Client: The target is acyl carrier protein from Streptomyces.

Target sequence: MPDTYDTVRSVLTGVFRVPEDEIRPRRTLEELDLDSLALTELVLVLHERFGVRIGNEDLSRGTTLAQVSDHLDVLLADGTGTVAPS

Starting minibinder: SMLERIRRSLDETGRELRRAQREARREGASPAIVEELAFIGQALDLFRERLEFLVAAERAARRAGSPAALAEVRRKAEQLRGMVERLHALL

Folding the sequences together gives this model.
Amino acid sequence: MPDTYDTVRSVLTGVFRVPEDEIRPRRTLEELDLDSLALTELVLVLHERFGVRIGNEDLSRGTTLAQVSDHLDVLLADGTGTVAPS
Amino acid sequence: SMLERIRRSLDETGRELRRAQREARREGASPAIVEELAFIGQALDLFRERLEFLVAAERAARRAGSPAALAEVRRKAEQLRGMVERLHALL
């Protein structure tokens, strides 16, 4: 499965044009200069990309990139990462 | 024009949001649903602000006769259109 952190990095570089050398797990969304419009777009893009709904309380300007990845991992485990009984 | 079509989509999404909010209040929707509707409302406000910025930017680019500036406005408008479509799909 693709690493969620690497996918988040790809979205940040591709959609938001964040320089790759500024992307580190402990950087916050605010430190990457993502304002409310960019944060809203990020929520929408991640929803489309991963098929999970991120609540607006779960993603804020103070959230680190590692925390974004961790939250996505949890959501995917609940909805998509579970092996179907067979 | 693209910017006018985006404005119509925002207006329609806004009307659907208001309808959904009234239904949520009438039916006693869960806190999670209420919060999602609030997020959509906040996003619509930001997207309306972005639209007006792009309208002004388009006018300025046309006065300057700048094909590069017009191309940049078009790129940003397409991005906004996609965001509006994604937002509308949440309703």

Consultant: Everything said here about binding, structures and outcomes alike, comes from computational prediction rather than measurement.

Client: What do Glu36→Lys and Ala57→Ile do to the binder?

Consultant: The mutant is a far poorer predicted binder than the start, which stays our baseline. Both positions are on helix 2, where Glu36 only grazes target Arg53 and Ala57 has no stable contact. The mutant cannot be placed reliably on the target, so contacts offer no explanation, and neither swap can be singled out.

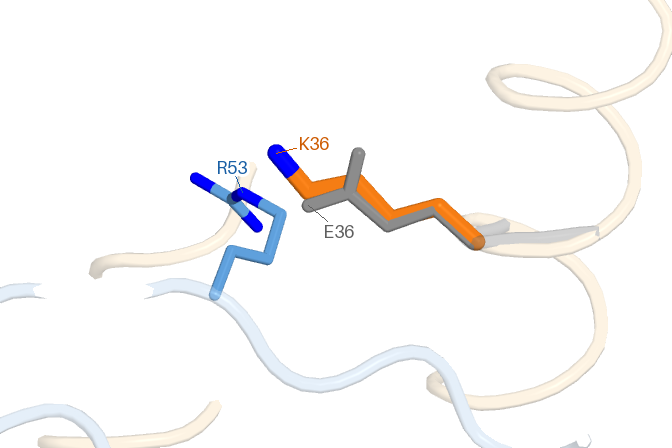
Glu36→Lys overlaid on the earlier pose near target Arg53, with the old side chain gray, the new one orange and target residues blue. These views use one predicted model apiece and draw its polar contacts as dashes; the text follows the consensus of the predictions, so the two can differ.

Client: What about Phe39→Tyr, also on helix 2?

Consultant: The predicted effect is strongly negative. Phe39 rests against target Thr40, Val43, Leu44 and Asn56, whereas tyrosine yields no dependable binding arrangement. Its added hydroxyl may be hard to accommodate where the ring sits.

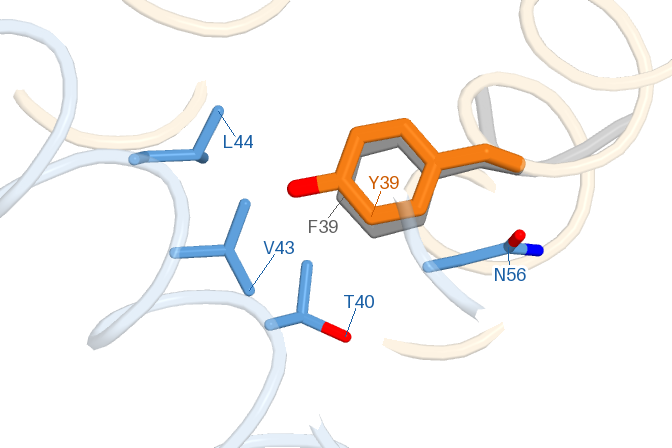
Phe39→Tyr overlaid on the earlier pose, with target Thr40, Val43, Leu44 and Asn56.

Client: And Phe39→Asp together with Leu90→Met?

Consultant: The predicted effect is roughly neutral, so the baseline stands. Asp39 gives up the ring's hydrophobic contacts but forms a salt bridge with target Arg53 and hydrogen bonds to target Asn56, including its backbone. On helix 3, Leu90 merely brushes target Leu44 and His47, while Met90 lies against Arg53. These gains may offset the lost ring, though each swap's share is unknown.

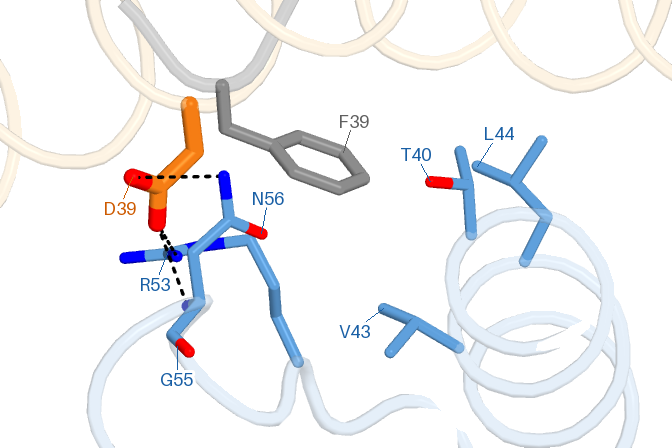
Phe39→Asp with target Thr40, Val43, Leu44, Arg53 and Asn56.

Client: How does Phe47→Tyr fare?

Consultant: It makes a much poorer predicted binder. Phe47, on helix 2, nestles against target Leu37, Thr40 and Leu44, and the mutant has no trustworthy placement. A plausible cause is the cost of burying a hydroxyl in that largely nonpolar patch.

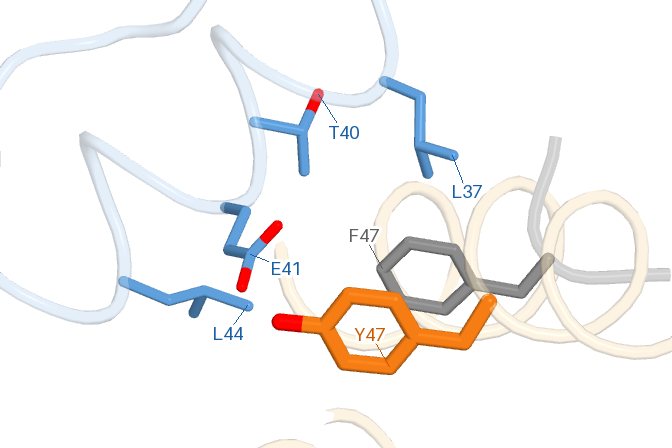
Phe47→Tyr with target Leu37, Thr40, Glu41 and Leu44.

Client: What happens with Phe39→His?

Consultant: The predicted effect is large and negative. No reliable pose replaces the one in which phenylalanine covers target Thr40, Val43, Leu44 and Asn56. Histidine is smaller and more polar, so it may weaken that packing without offering aspartate's charge pairing.

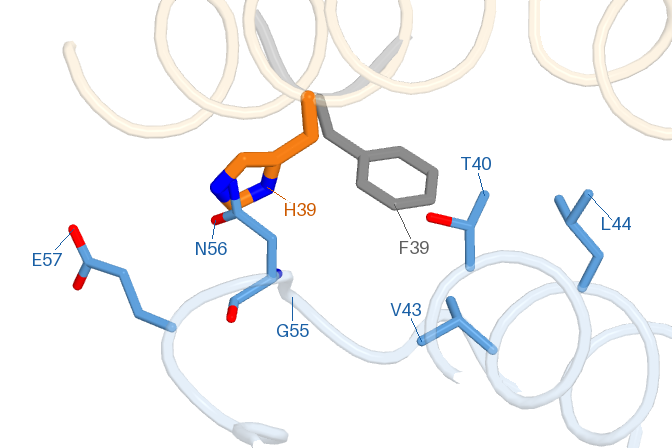
Phe39→His overlaid on the earlier pose, with target Thr40, Val43, Leu44 and Asn56.

Client: What does Arg75→Asp do on helix 3?

Consultant: The modelled interface improves greatly, and this mutant becomes the baseline. Arg75 sits near target Arg17, putting two positive charges together. Asp75 has no lasting target contact, so the benefit probably comes from relieving repulsion in this pose. Binder Leu90 also settles against target Leu44 and His47.

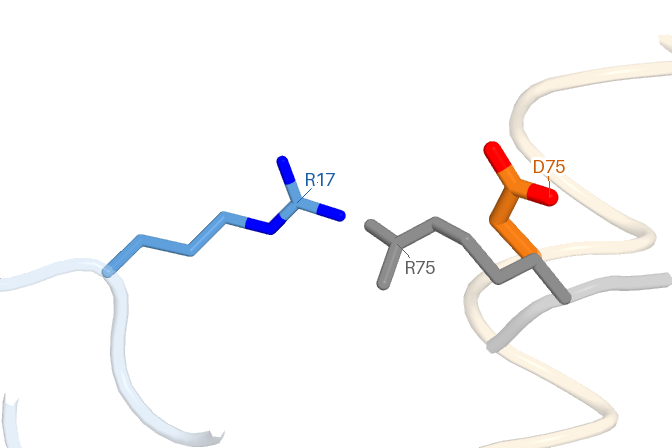
Arg75→Asp with target Arg17.

Client: With Asp75 in place, what about Glu35→Asp and Gln42→Ser?

Consultant: That is a poorer predicted binder, and neither swap is kept. Both shorten side chains on helix 2. Position 35 loses its salt bridge with target Arg53, position 42 loses its faint contact with target Asn56, and binder Phe39 comes away from Arg53. Aspartate may keep the charge but lack the reach, although the two swaps cannot be separated here.

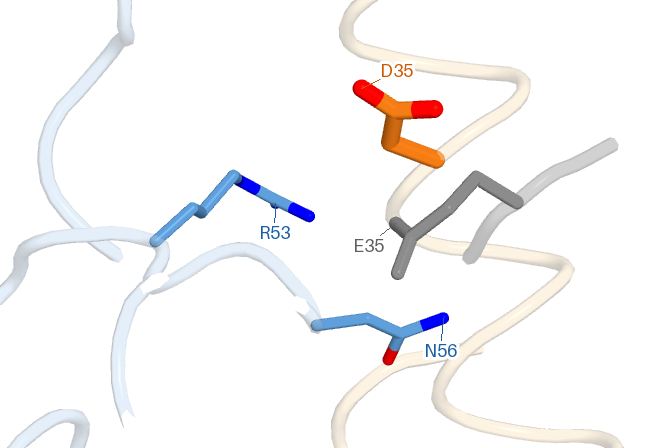
Glu35→Asp with target Arg53 and Asn56.

Client: And Glu36→Ala alone?

Consultant: The predicted effect is positive, so Ala36 joins Asp75 in the baseline. Either side chain only skims target Arg53. The difference appears next door, where binder Glu35 gains packing against target Asn56 and a hydrogen bond to its backbone. Removing an adjacent negative charge may let Glu35 position itself better.

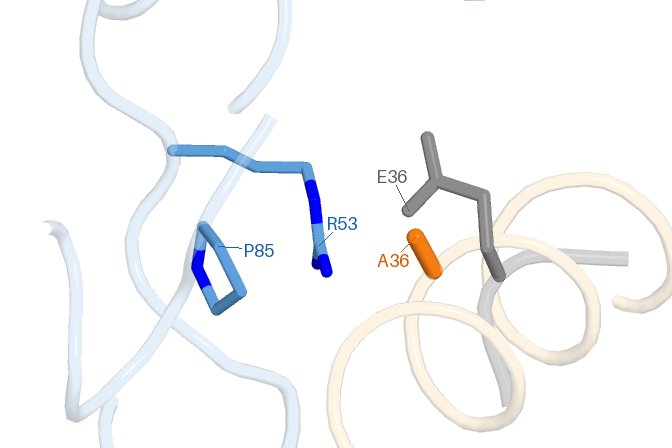
Glu36→Ala with target Arg53 and Pro85.

Client: How about Phe39→Leu with Leu87→Ile?

Consultant: This mutant is a far poorer predicted binder. In the baseline, Phe39 spans target Thr40, Val43, Leu44, Arg53 and Asn56, and Leu87 on helix 3 meets target Leu44. The mutant finds no convincing pose. Both swaps preserve hydrophobicity, which suggests that shape matters at one or both positions.

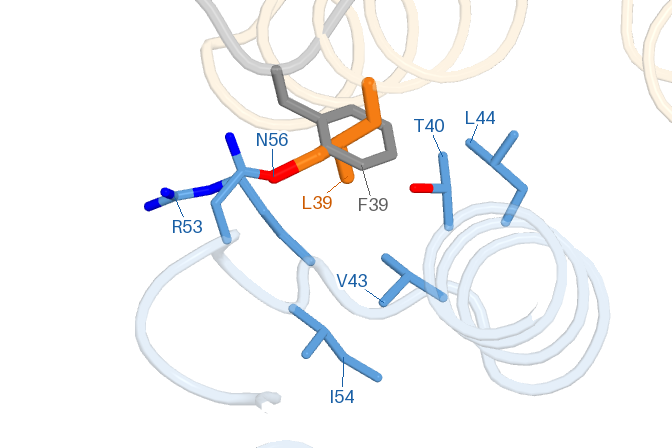
Phe39→Leu with target Thr40, Val43, Leu44, Arg53 and Asn56.

Client: What comes of Glu35→Arg?

Consultant: The modelled interface deteriorates sharply. Glu35 forms a salt bridge with target Arg53 and hydrogen bonds to the side chain and backbone of target Asn56. Arg35 loses all of these and hardly reaches target Glu57, while binder Phe39 loses touch with Arg53. The baseline's pose seems to rely on that polar network.

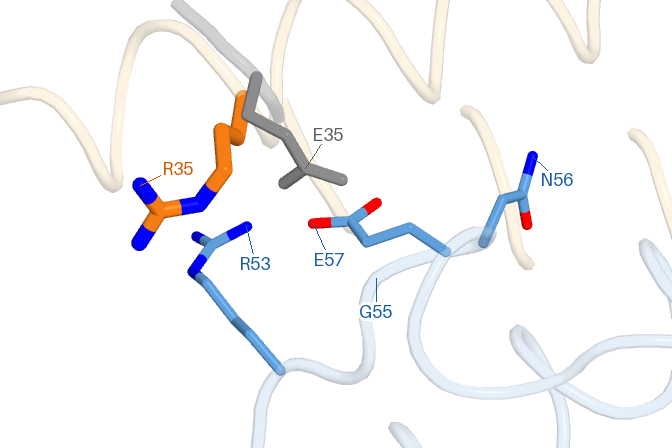
Glu35→Arg with target Arg53, Gly55, Asn56 and Glu57.

Client: And Arg50→Gln, further along helix 2?

Consultant: It is about an equally good predicted binder, so the baseline stays. Arg50 simply leans on target Leu37. Gln50 contacts target Ser36, Leu37 and Thr40, hydrogen bonding to Ser36 and the Leu37 backbone. The binder shifts, bringing its Phe39 to target His47 and its Gln42 to target Arg53, but pulling its Glu35 off target Asn56. Gains and losses appear to cancel.

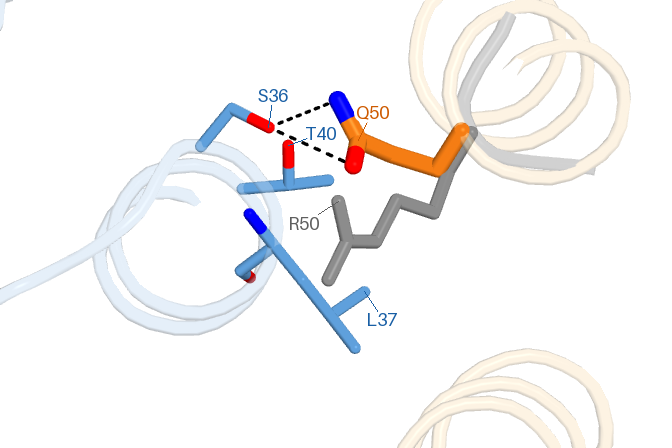
Arg50→Gln with target Ser36, Leu37 and Thr40, the old binder overlaid on the new pose.

Client: What if Glu35→Arg and Arg50→Gln come together?

Consultant: The predicted effect is strongly negative. Arg35 again trades the bonds to target Arg53 and Asn56 for a glancing contact with Glu57. Here Gln50 only rests on target Leu37, as arginine does, without hydrogen bonds. Binder Phe39 also leaves target Arg53, and binder Leu90 leaves target Leu44. Nothing seems to compensate for the missing glutamate.

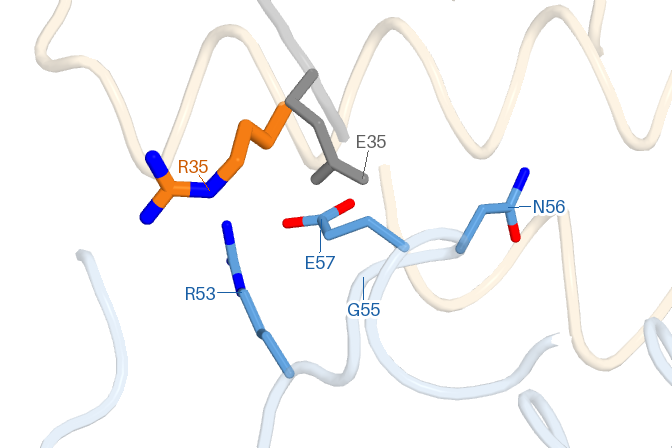
Glu35→Arg in the double mutant, with target Arg53, Gly55, Asn56 and Glu57.

Client: What is the result of Leu46→Ile?

Consultant: It gives a much poorer predicted binder. Both side chains sit against target Ser36 and Leu37 from helix 2, so the local contacts do not explain it. Binder Glu35 does lose packing and a hydrogen bond with target Asn56. Isoleucine branches closer to the backbone and might alter how the helix lies.

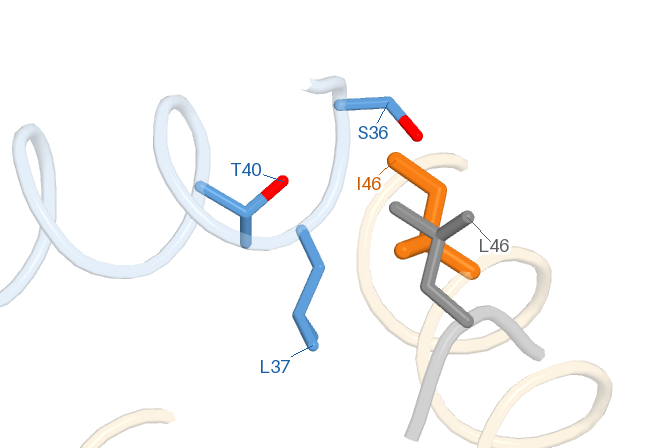
Leu46→Ile with target Ser36, Leu37 and Thr40.

Client: How do Ala43→Leu and Arg50→Gln fare as a pair?

Consultant: The modelled interface improves, and both swaps enter the baseline. On helix 2, Ala43 lightly touches target Thr40, and Leu43 touches target Val43 and Leu44 just as lightly. Gln50 adds hydrogen bonds to target Ser36 and the Leu37 backbone. The pose shifts: binder Phe39 reaches target His47, and binder Gln42 meets target Gly55 and hydrogen bonds to the Ile54 backbone. Meanwhile, binder Glu35 gives up its bonds to target Arg53 and Asn56.

Since Gln50 alone is neutral, Leu43 makes the difference in this pairing, perhaps because its bulk reseats the helix. Whether it would help alone is unknown.

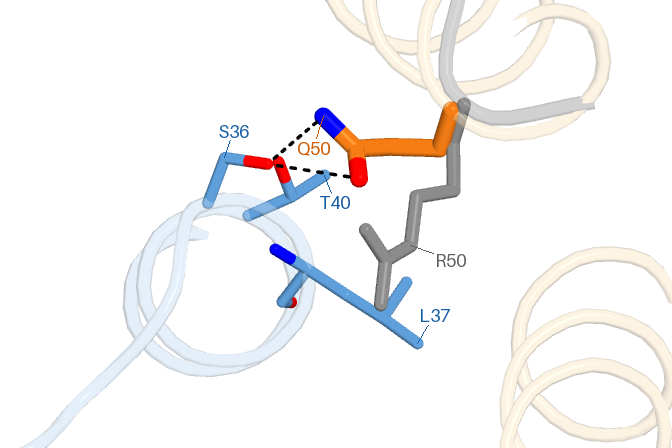
Arg50→Gln in the double mutant, with target Ser36, Leu37 and Thr40 and the old binder overlaid on the new pose.

Client: What does Glu35→Arg do on this baseline?

Consultant: The predicted effect is about neutral, and the swap is not kept. Glu35 now only grazes target Arg53, and Arg35 puts a like charge near it without evident cost. The earlier penalty therefore probably reflects losing the glutamate's bonds, which this pose no longer uses.

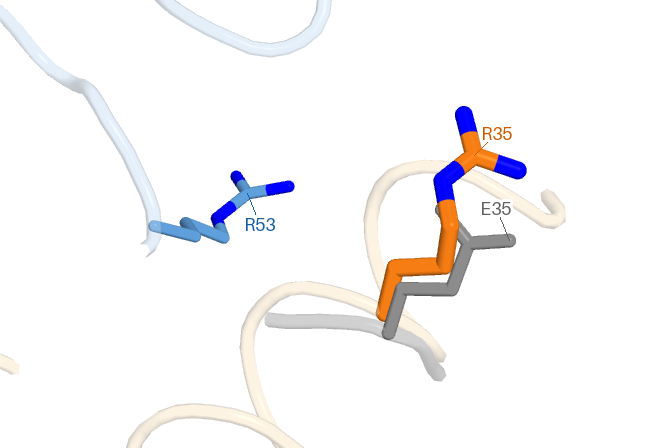
Glu35→Arg with target Arg53.

Client: And Phe39→Arg with Gln79→Arg?

Consultant: The modelled interface deteriorates severely. Phe39 lies against target Val43, His47 and Arg53, whereas Arg39 runs along the target loop from Val52 to Gly55 and hydrogen bonds to the Arg53 backbone. On helix 3, Arg79 keeps the contact with target Leu37 and replaces a hydrogen bond to Glu41 with a salt bridge.

Binder Leu43 gains packing against target Val43, Leu44 and His47, but binder Gln42 loses its hydrogen bonds to the loop. Arg39 may be displacing it, though either swap could be responsible.

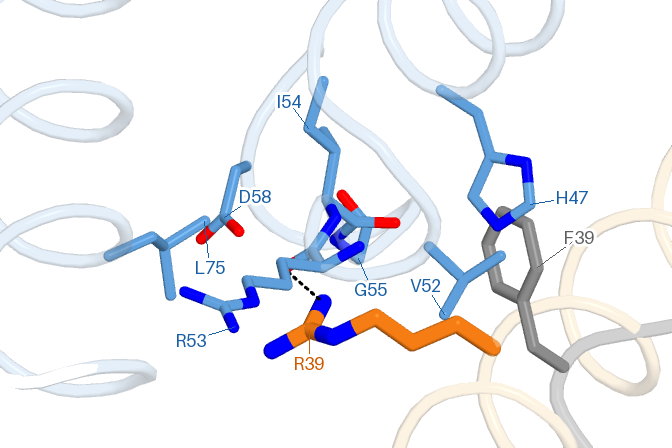
Phe39→Arg with target His47, Val52, Arg53, Ile54 and Gly55.

Client: What about Asp75→Arg?

Consultant: The modelled interface holds about level, so Asp75 stays. Neither residue makes a persistent target contact. The shifted pose presumably keeps position 75 clear of target Arg17, leaving little repulsion to avoid.

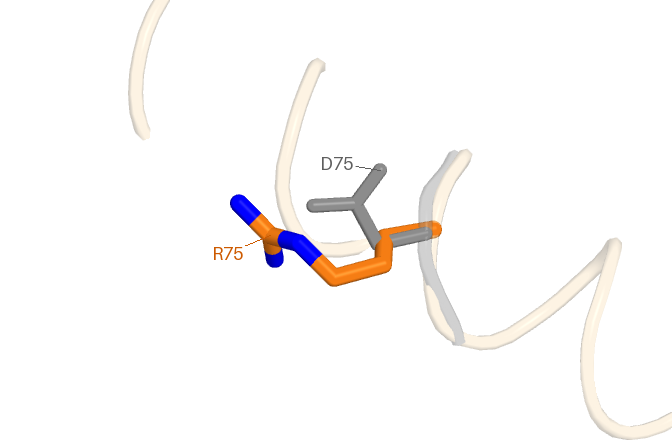
Asp75→Arg, with no target residue close enough to draw.

Client: Which design comes out best overall?

Consultant: The one carrying Glu36→Ala, Ala43→Leu, Arg50→Gln and Arg75→Asp. It is a far better predicted binder than the start, with a confidently modelled interface.

Its sequence: SMLERIRRSLDETGRELRRAQREARREGASPAIVEALAFIGQLLDLFREQLEFLVAAERAARRAGSPAALAEVRDKAEQLRGMVERLHALL

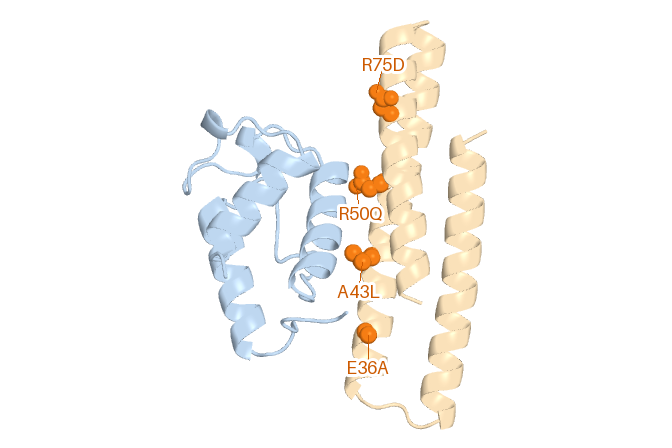
The whole final complex, with the target pale blue, the binder pale orange and side chains that differ from the start as orange spheres.

Client: So what does this target want from a binder?

Consultant: The predictions favor hydrophobic cover for the target's helical face from Leu37 to His47, supplied by binder Phe39, Leu46, Phe47, Leu80, Met83 and Leu90. Around it, they favor glutamines that hydrogen bond: Gln42 to target Ile54 and Asn56, Gln79 to target Glu41, and Gln50, accompanied by Leu43, to target Ser36 and Leu37. Positive side chains meet the target's acids, binder Lys76 pairing with Asp35 and binder Arg86 with Glu41 and Glu48, though no mutant probes those two positions.

On the binder, the predictions favor a small alanine at 36 and disfavor tyrosine at 39 or 47, histidine at 39 and isoleucine at 46, however conservative those look. Aspartate at 39 is tolerated alongside Met90. Other charge preferences depend on the pose: keep Glu35 while it bonds to target Arg53 and Asn56, and avoid a positive residue at 75 when it lies near target Arg17.